Interviewer: Which surface of this target, a DNA-binding transcriptional regulator of the MarR family, does the binder cover? These are the starting sequences.

Target: MSPTSTASTSAPAPLLDEQICFALYSASRALTARYRDLLAPLGLTYPQYLVMLVLWEQGPTGVSGLGERLSLDSGTLSPLLRRLEALGVVTRERVAGDERSVLVSATPAGEALRADAARIPASICEATGLGLADIAALTEAVGGLADTVRRAS

Starting minibinder, 65 residues: MRRLSARERRRVRRAYSRSFLEYDDAEEEYREKKARGEPNEEEEERADRIFDVIFFLFFLLVFFP

The two are predicted to dock like this:
């Protein structure tokens, strides 16, 4: 328990509390539980919410673009989008002049959910004890970490 | 710790994507039971277990490319 010993010829043994990946896992798990409760009144799951966030942010979006933003392949997106269509919050339409492209858009009902979702950032701030600027900085730092690790490989 | 081969990486990415869909299934079941006022602890636990799989697969893709 005491850190009083002199430095050895080998690196110190790793400690659980020093493991950044475990810390990210623990935080993700806790936030997921909170989102579950916050999203229930909107009738959305977290995966469905992520799709809606992209559409609210950038408007109509092709399936390949959604896949890039969400790191999902088309085999996953097609059933997920079908579920969102069944909920009445998105539509899928072929792009005129391009039979292979499918454009995904929020419906008026899906756009109306954006207003209902506006409380979620504030609720996350309350749950974490962080302000919106702190949340944004943390999000940027974590995203930057992921990018750095991928480039080093 | 060794890197994933190209074949292993493709398998992990596919499993990651499929797990997201399974996660959505579990969350839908939880939401439906909660809306009906029915016991939903089993559905919540299932969703949590699938999330654990998603996180592990994401970890492999990010940290062992």

Designer: It covers a mostly helical surface where nonpolar patches lie among arginines. Binder helix 1 crosses the target's P47, L72 and L80, with target R36 and R83 nearby. Helix 2 follows the target helix from C21 to R36 and reaches the region around target V149. Every structure and outcome here is computed, so statements about binding describe predicted interface quality and have no support from experiment.

Interviewer: What happens with Y23->R and E27->K in binder helix 1?

Designer: The calculation strongly disfavors the pair. In the parent, meaning the best design so far, Y23 rests on target P47 and E27 forms a salt bridge with target R36. The variant cannot be placed reliably. Added positive charge near that arginine is a plausible cause, though the swaps are not separated.

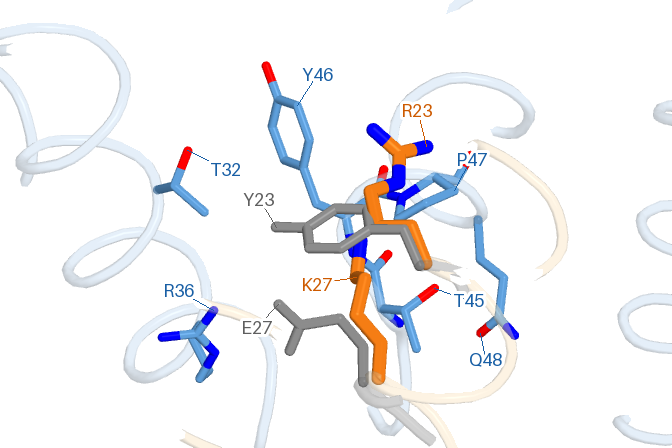
Y23->R and E27->K are laid onto the parent's pose near target R36, T45 and P47, with old side chains gray, new ones orange and target residues blue. Dashes in these pictures mark polar contacts in a single prediction; the discussion ignores those that don't recur across predictions.

Interviewer: And Y23->W alone?

Designer: That swap is predicted to stabilize the complex, and the variant becomes the parent. Tryptophan keeps the contact with target P47 and adds target Y46, so its larger ring probably covers this patch better. Farther away, binder V62 gains a backbone hydrogen bond to target R150 and leaves target A146.

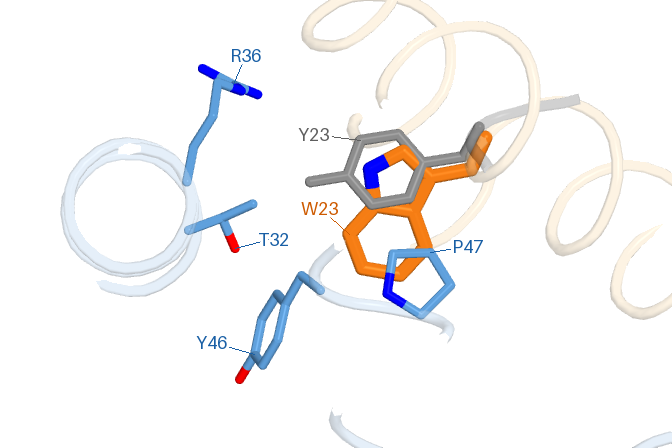
Y23->W is shown with target T32, R36, Y46 and P47.

Interviewer: How do R18->V and L21->D fare, also in helix 1?

Designer: They are predicted to destabilize the complex greatly. Binder position 18 has little contact either way. L21 lies against target P79 and L80, while aspartate gives up L80 and forms a salt bridge with target R83. Binder F20 also loses target L80, suggesting that the new charge pair cannot repay the lost nonpolar packing.

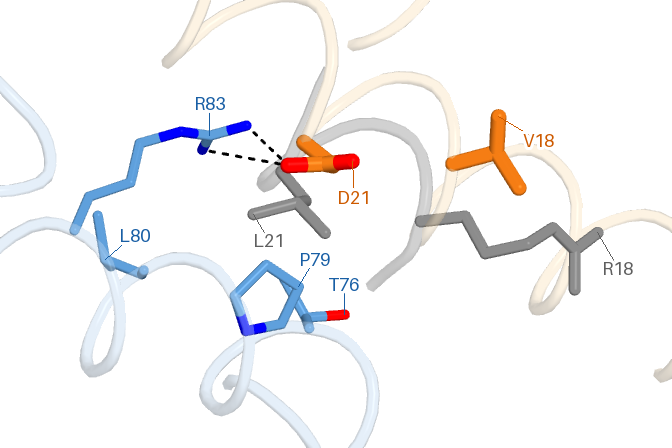
L21->D and R18->V are shown with target T76, P79, L80 and R83.

Interviewer: What about S5->T, in the binder's opening loop?

Designer: The calculation is essentially indifferent, so the parent stays. Neither serine nor threonine makes lasting contact with the target.

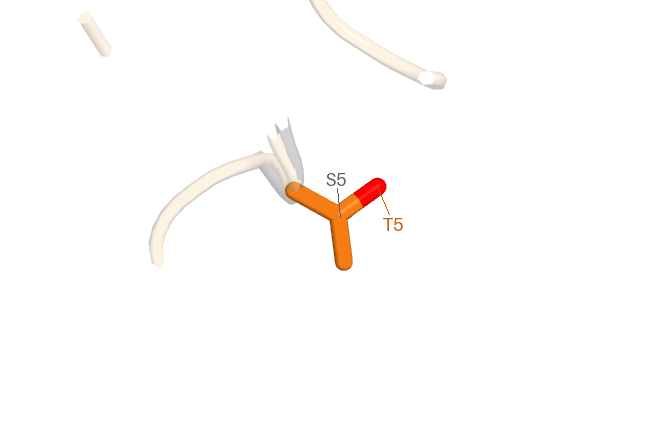
S5->T is shown with no target residue close enough to draw.

Interviewer: Suppose E27->K is paired with A47->S in helix 2?

Designer: This variant is heavily disfavored by the calculation. Binder E27 touches target R36 and T45, and A47 just grazes that arginine, but after the swaps no dependable pose emerges. Both variants containing K27 behave this way, which points toward charge repulsion without isolating it.

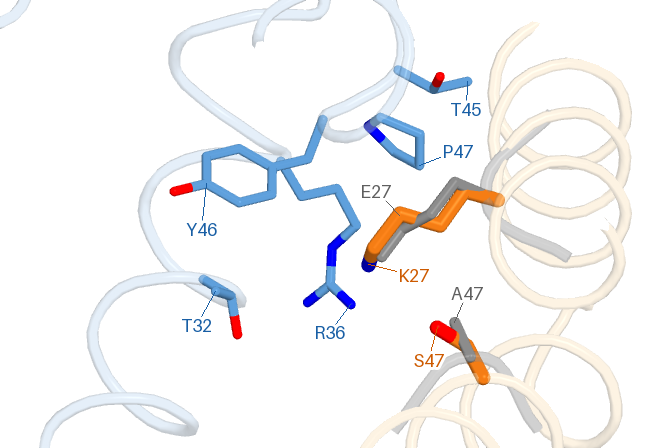
E27->K and A47->S are shown near target T32, R36 and T45.

Interviewer: What comes of D25->E in helix 1 with P65->G at the binder's tail?

Designer: The pair is favored by the calculation, and both swaps carry forward. Glutamate keeps the salt bridge that aspartate makes with target R83, while glycine gives up proline's contact with target R150. Binder R13 also picks up target D73. These contacts do not clearly explain the gain.

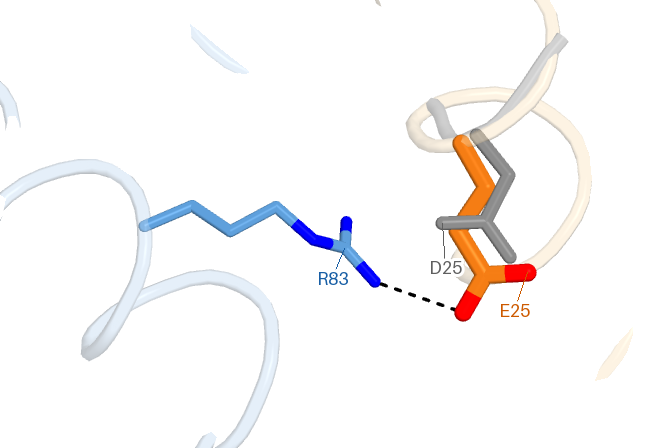
D25->E is shown with target R83.

Interviewer: How about F20->L, R31->Q and D52->W together?

Designer: A large destabilization is predicted. Binder F20 fits among target P47, L50, L72 and L80, whereas leucine reaches only P47 and L72. In helix 2, W52 still touches target Y25 but lacks aspartate's hydrogen bond to it and the salt bridge to target R29. Q31 trades contact with target G43 for a hydrogen bond to the target's L44 backbone. The losses at 20 and 52 could both matter.

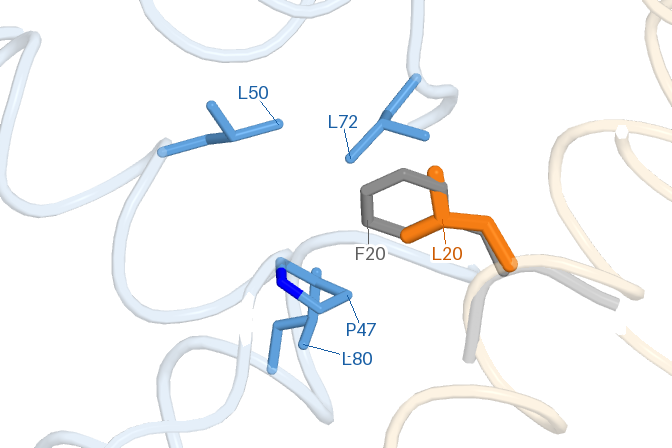
F20->L is shown among target P47, L50, L72 and L80.

Interviewer: And W23->Y, E25->D and R31->Y, all in helix 1?

Designer: Predicted stability is about unchanged, and the parent is kept. Y23 loses target Y46 but hydrogen bonds to target R36, and D25 retains the bridge to target R83. Y31 moves from target G43 onto R36, A40 and T45. Gains there may offset the smaller ring at 23.

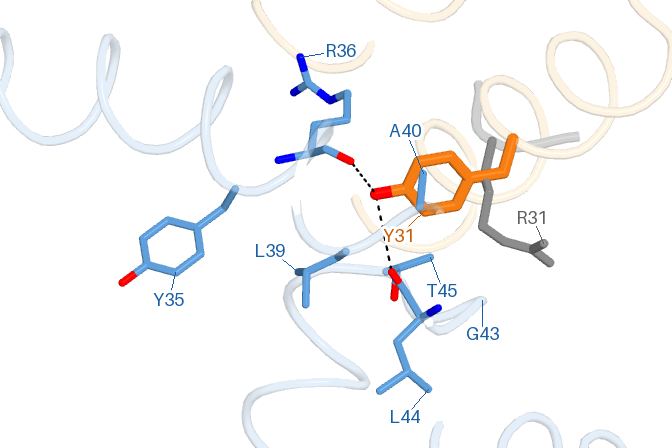
R31->Y is shown with target residues including R36, A40, G43 and T45.

Interviewer: What do Y16->R and F20->V do?

Designer: They are strongly disfavored by the calculation. Binder Y16 lies on the target loop at S71 and L72, next to the patch that F20 fills. With both rings gone, the binder has no trustworthy placement. Valine is probably too short for that patch, though the arginine may contribute.

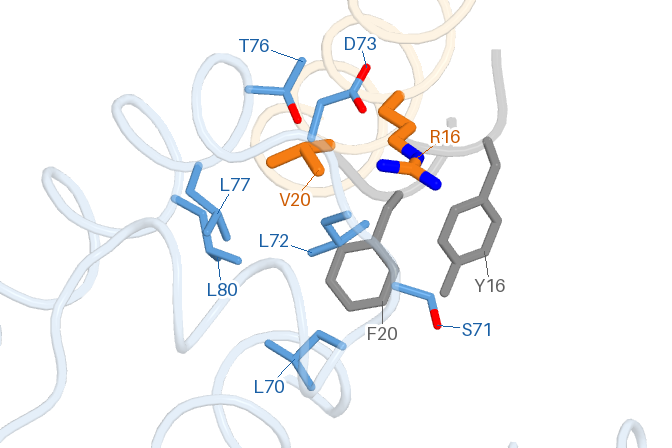
F20->V and Y16->R are laid onto the parent's pose near target L70, S71, L72 and L80.

Interviewer: Take R14->N in helix 1, with F51->L and V62->D in helix 2.

Designer: That combination is predicted to destabilize the complex severely. Binder F51 spans target S28, R29 and T32, and leucine retains only T32. D62 forms a salt bridge with target R150 in place of a backbone hydrogen bond, while position 14 hardly participates. Losing the broad ring is a reasonable suspect.

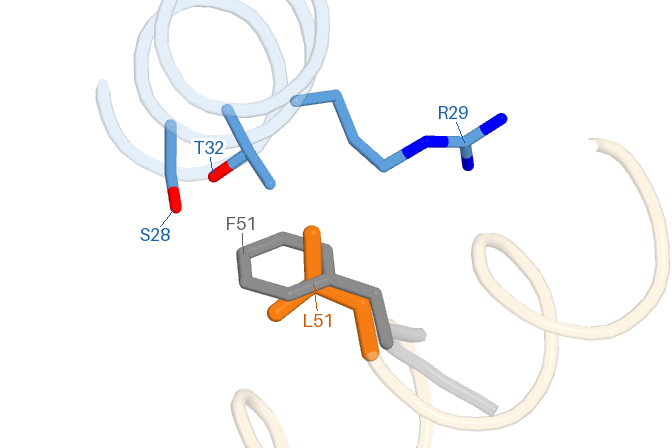
F51->L is shown with target S28, R29 and T32.

Interviewer: What if V62->D comes with F20->D?

Designer: The calculation disfavors this by a wide margin. The parent's F20 sits among target leucines and its V62 bonds through the backbone to target R150, but the variant's pose is too uncertain to assign contacts. Burying a charge among those leucines would be expected to cost a lot.

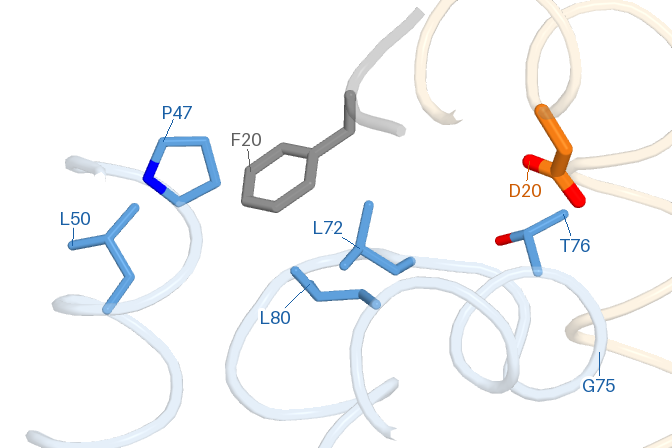
F20->D is laid onto the parent's pose near target P47, L50, L72 and L80.

Interviewer: How does the variant with E28->M, R31->H and V53->P do?

Designer: It is predicted to stabilize the complex and becomes the parent. M28 loses glutamate's hydrogen bond to target Q48, keeps target T45 and adds packing against target R83. H31 shifts from target G43 to R36 and A40. Position 53 makes no steady contact before or after, and proline usually strains a helix. The new packing may explain the gain, but no single swap can be credited.

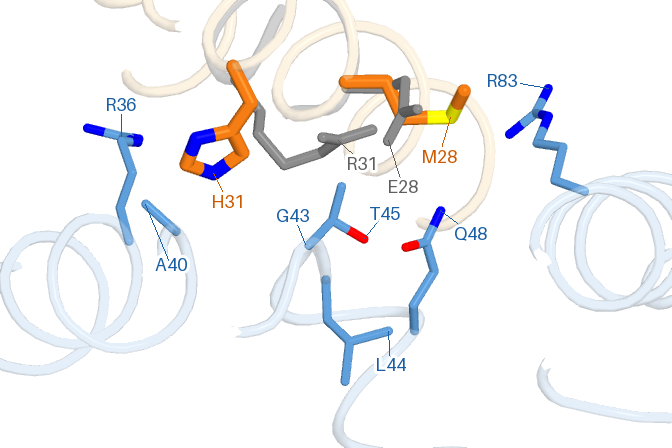
R31->H and E28->M are shown near target R36, A40, T45, Q48 and R83.

Interviewer: And F20->D by itself?

Designer: Alone, it is strongly disfavored by the calculation. A ring touching target P47, L50, L72 and L80 becomes a small charged group, and again no reliable pose results. This swap is sufficient for the damage, which supports treating F20 as a hydrophobic anchor.

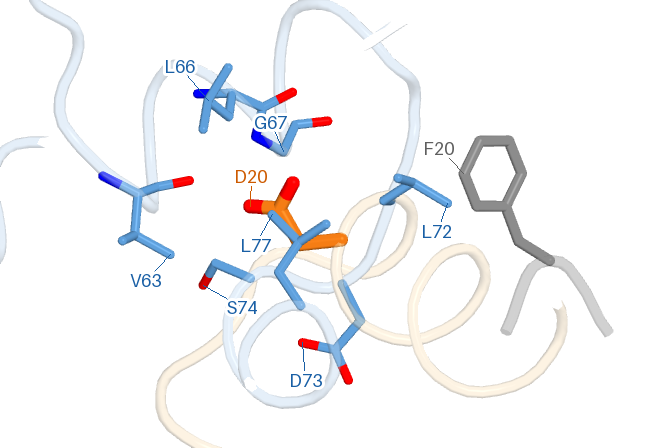
F20->D is laid onto the parent's pose with target residues including L66, L72, D73 and L77.

Interviewer: What about R2->H, F51->Y and G65->P?

Designer: The set is predicted to destabilize the complex and is not kept. Y51 preserves the contacts with target S28, R29 and T32 and adds a hydrogen bond to S28. P65 settles on target R150, and position 2 loses a marginal touch on target S153. Elsewhere, binder R3 loses target R150 and binder L21 loses target T76. The contacts at the swapped sites do not explain the decline.

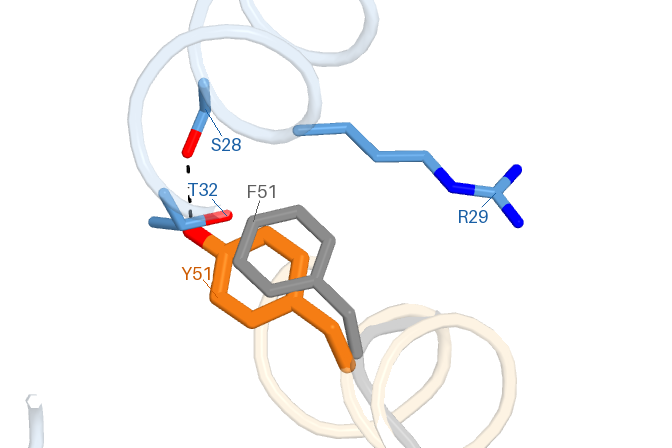
F51->Y is shown with target S28, R29 and T32.

Interviewer: Consider L21->E, with F63->W and G65->L near the tail.

Designer: The calculation sharply disfavors them. E21 gains a salt bridge to target R83 but loses leucine's contacts with target T76 and L80, echoing the aspartate variant. W63 keeps target L145 and A146 and exchanges V149 for L24 and V142. L65, like glycine, only brushes target R150. The acid at 21 is a likely cause, though it never appears alone.

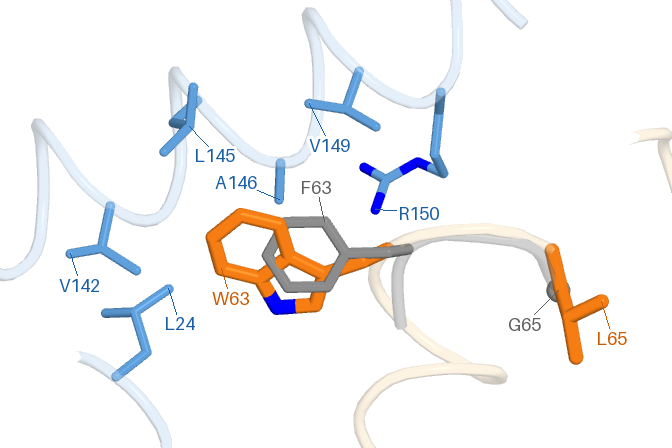
F63->W and G65->L are shown with target L24, V142, L145, A146, V149 and R150.

Interviewer: What does A47->L do in helix 2?

Designer: It is favored by the calculation and joins the parent. Alanine scarcely reaches target R36, while leucine lies against it, plausibly along the nonpolar part of its side chain. Binder E44 and D48 lose their salt bridges to that arginine, but D48 regains one with target R29, and binder E27 and H31 gain hydrogen bonds to the target backbone.

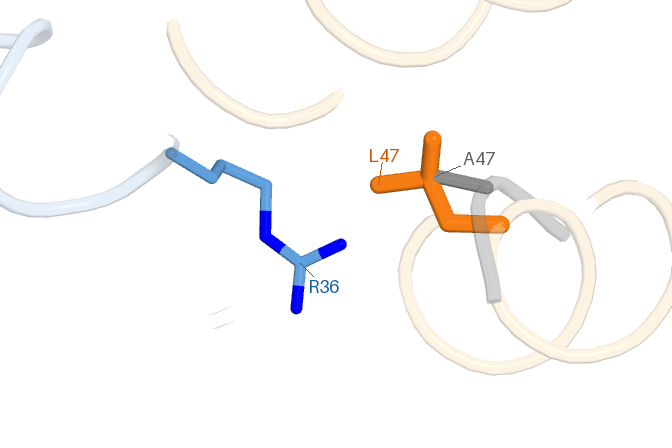
A47->L is shown with target R36.

Interviewer: And R2->H on its own?

Designer: It is neither favored nor disfavored, so the parent stands. Both side chains merely skim target S153 from the binder's opening loop. This suggests that the earlier decline involving R2->H comes from its companion swaps.

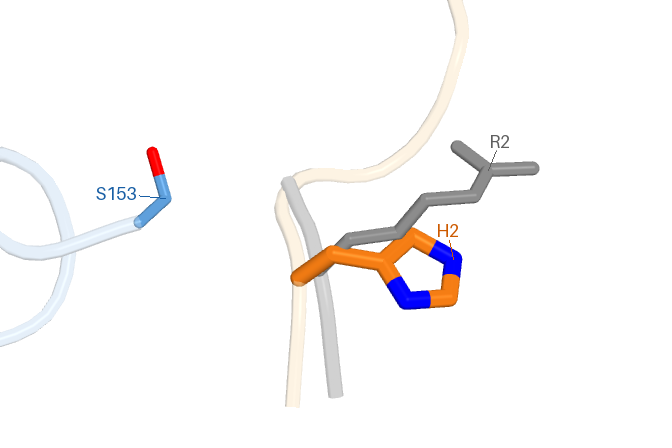
R2->H is shown with target S153.

Interviewer: How do Y16->R, E25->D and E29->A compare with the parent?

Designer: They are predicted to destabilize the complex substantially. R16 hydrogen bonds to the backbone of target L70 and S71 but loses tyrosine's packing on target S71 and L72. Binder R13 also leaves that loop, and F20 loses target L80. D25 makes a salt bridge with target R83, and position 29 stays out of contact, so the missing ring seems the likeliest cause.

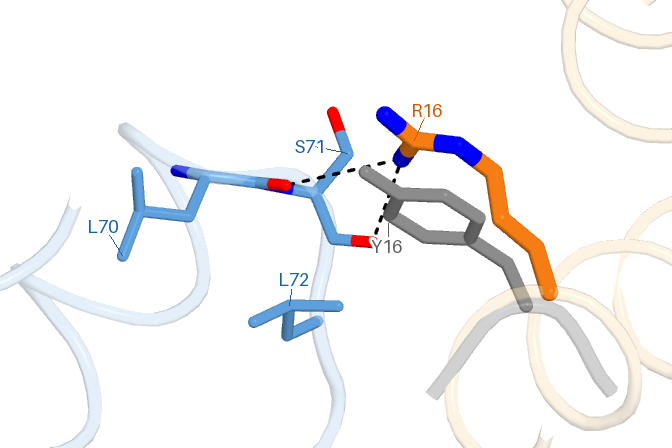
Y16->R is shown with target L70, S71 and L72.

Interviewer: What happens with F51->I and L61->S in helix 2?

Designer: The calculation strongly disfavors the pair. In this parent F51 covers target Y25, S28, R29 and T32, whereas isoleucine only grazes target T32 and R36. Binder position 61 is marginal with either residue. As with leucine at 51, a branched side chain seems a poor substitute for a flat ring.

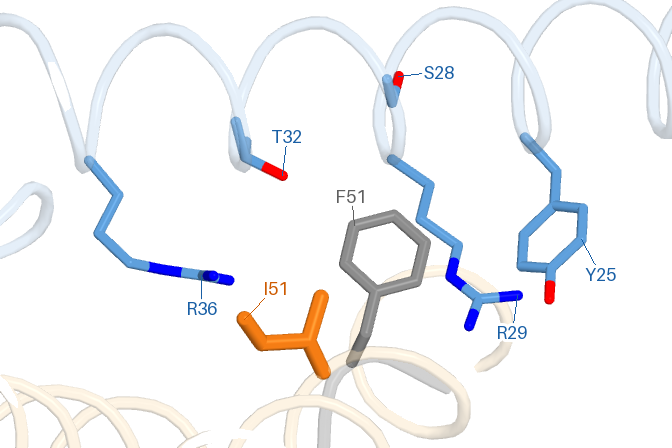
F51->I is shown with target Y25, S28, R29, T32 and R36.

Interviewer: Which design comes out best overall?

Designer: The one carrying Y23->W, D25->E, E28->M, R31->H, A47->L, V53->P and P65->G. The calculation favors it far above the start, and its interface is predicted with confidence.

Final sequence: MRRLSARERRRVRRAYSRSFLEWDEAEMEYHEKKARGEPNEEEEERLDRIFDPIFFLFFLLVFFG

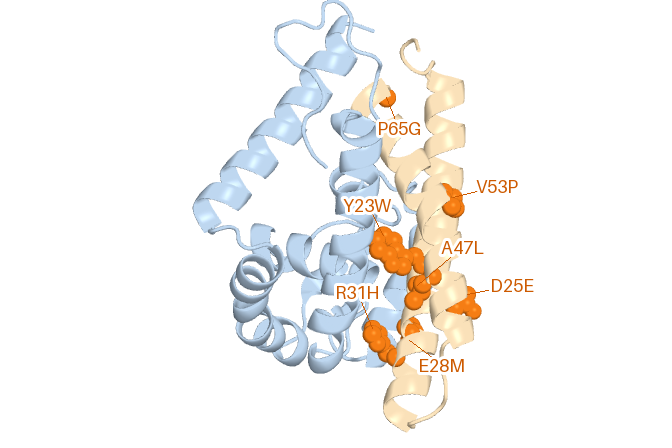
The whole final complex shows the target in pale blue and the binder in pale orange, with side chains that differ from the start as orange spheres.

Interviewer: So what does this target want from a binder?

Designer: The predictions favor broad nonpolar packing with acidic residues alongside. On binder helix 1, that means phenylalanine at 20 among target P47, L50, L72 and L80, tyrosine at 16 on the neighboring loop, leucine at 21 against target P79 and L80, and tryptophan at 23 over target Y46 and P47. On helix 2, they favor leucine at 47 against target R36 and phenylalanine at 51 across target Y25 to T32. Single swaps support the choices at 20, 23 and 47, while the others are inferred from combinations.

The best design also keeps binder D24 by target R83, E27 by target R36, and D48 and D52 by target R29. The predictions argue against a charge at 20 and, less directly, against acids at 21, lysine at 27 and removing the rings at 16 or 51. Avoid giving up packing to gain a salt bridge or hydrogen bond, since variants making that trade at 16 or 21 are consistently disfavored.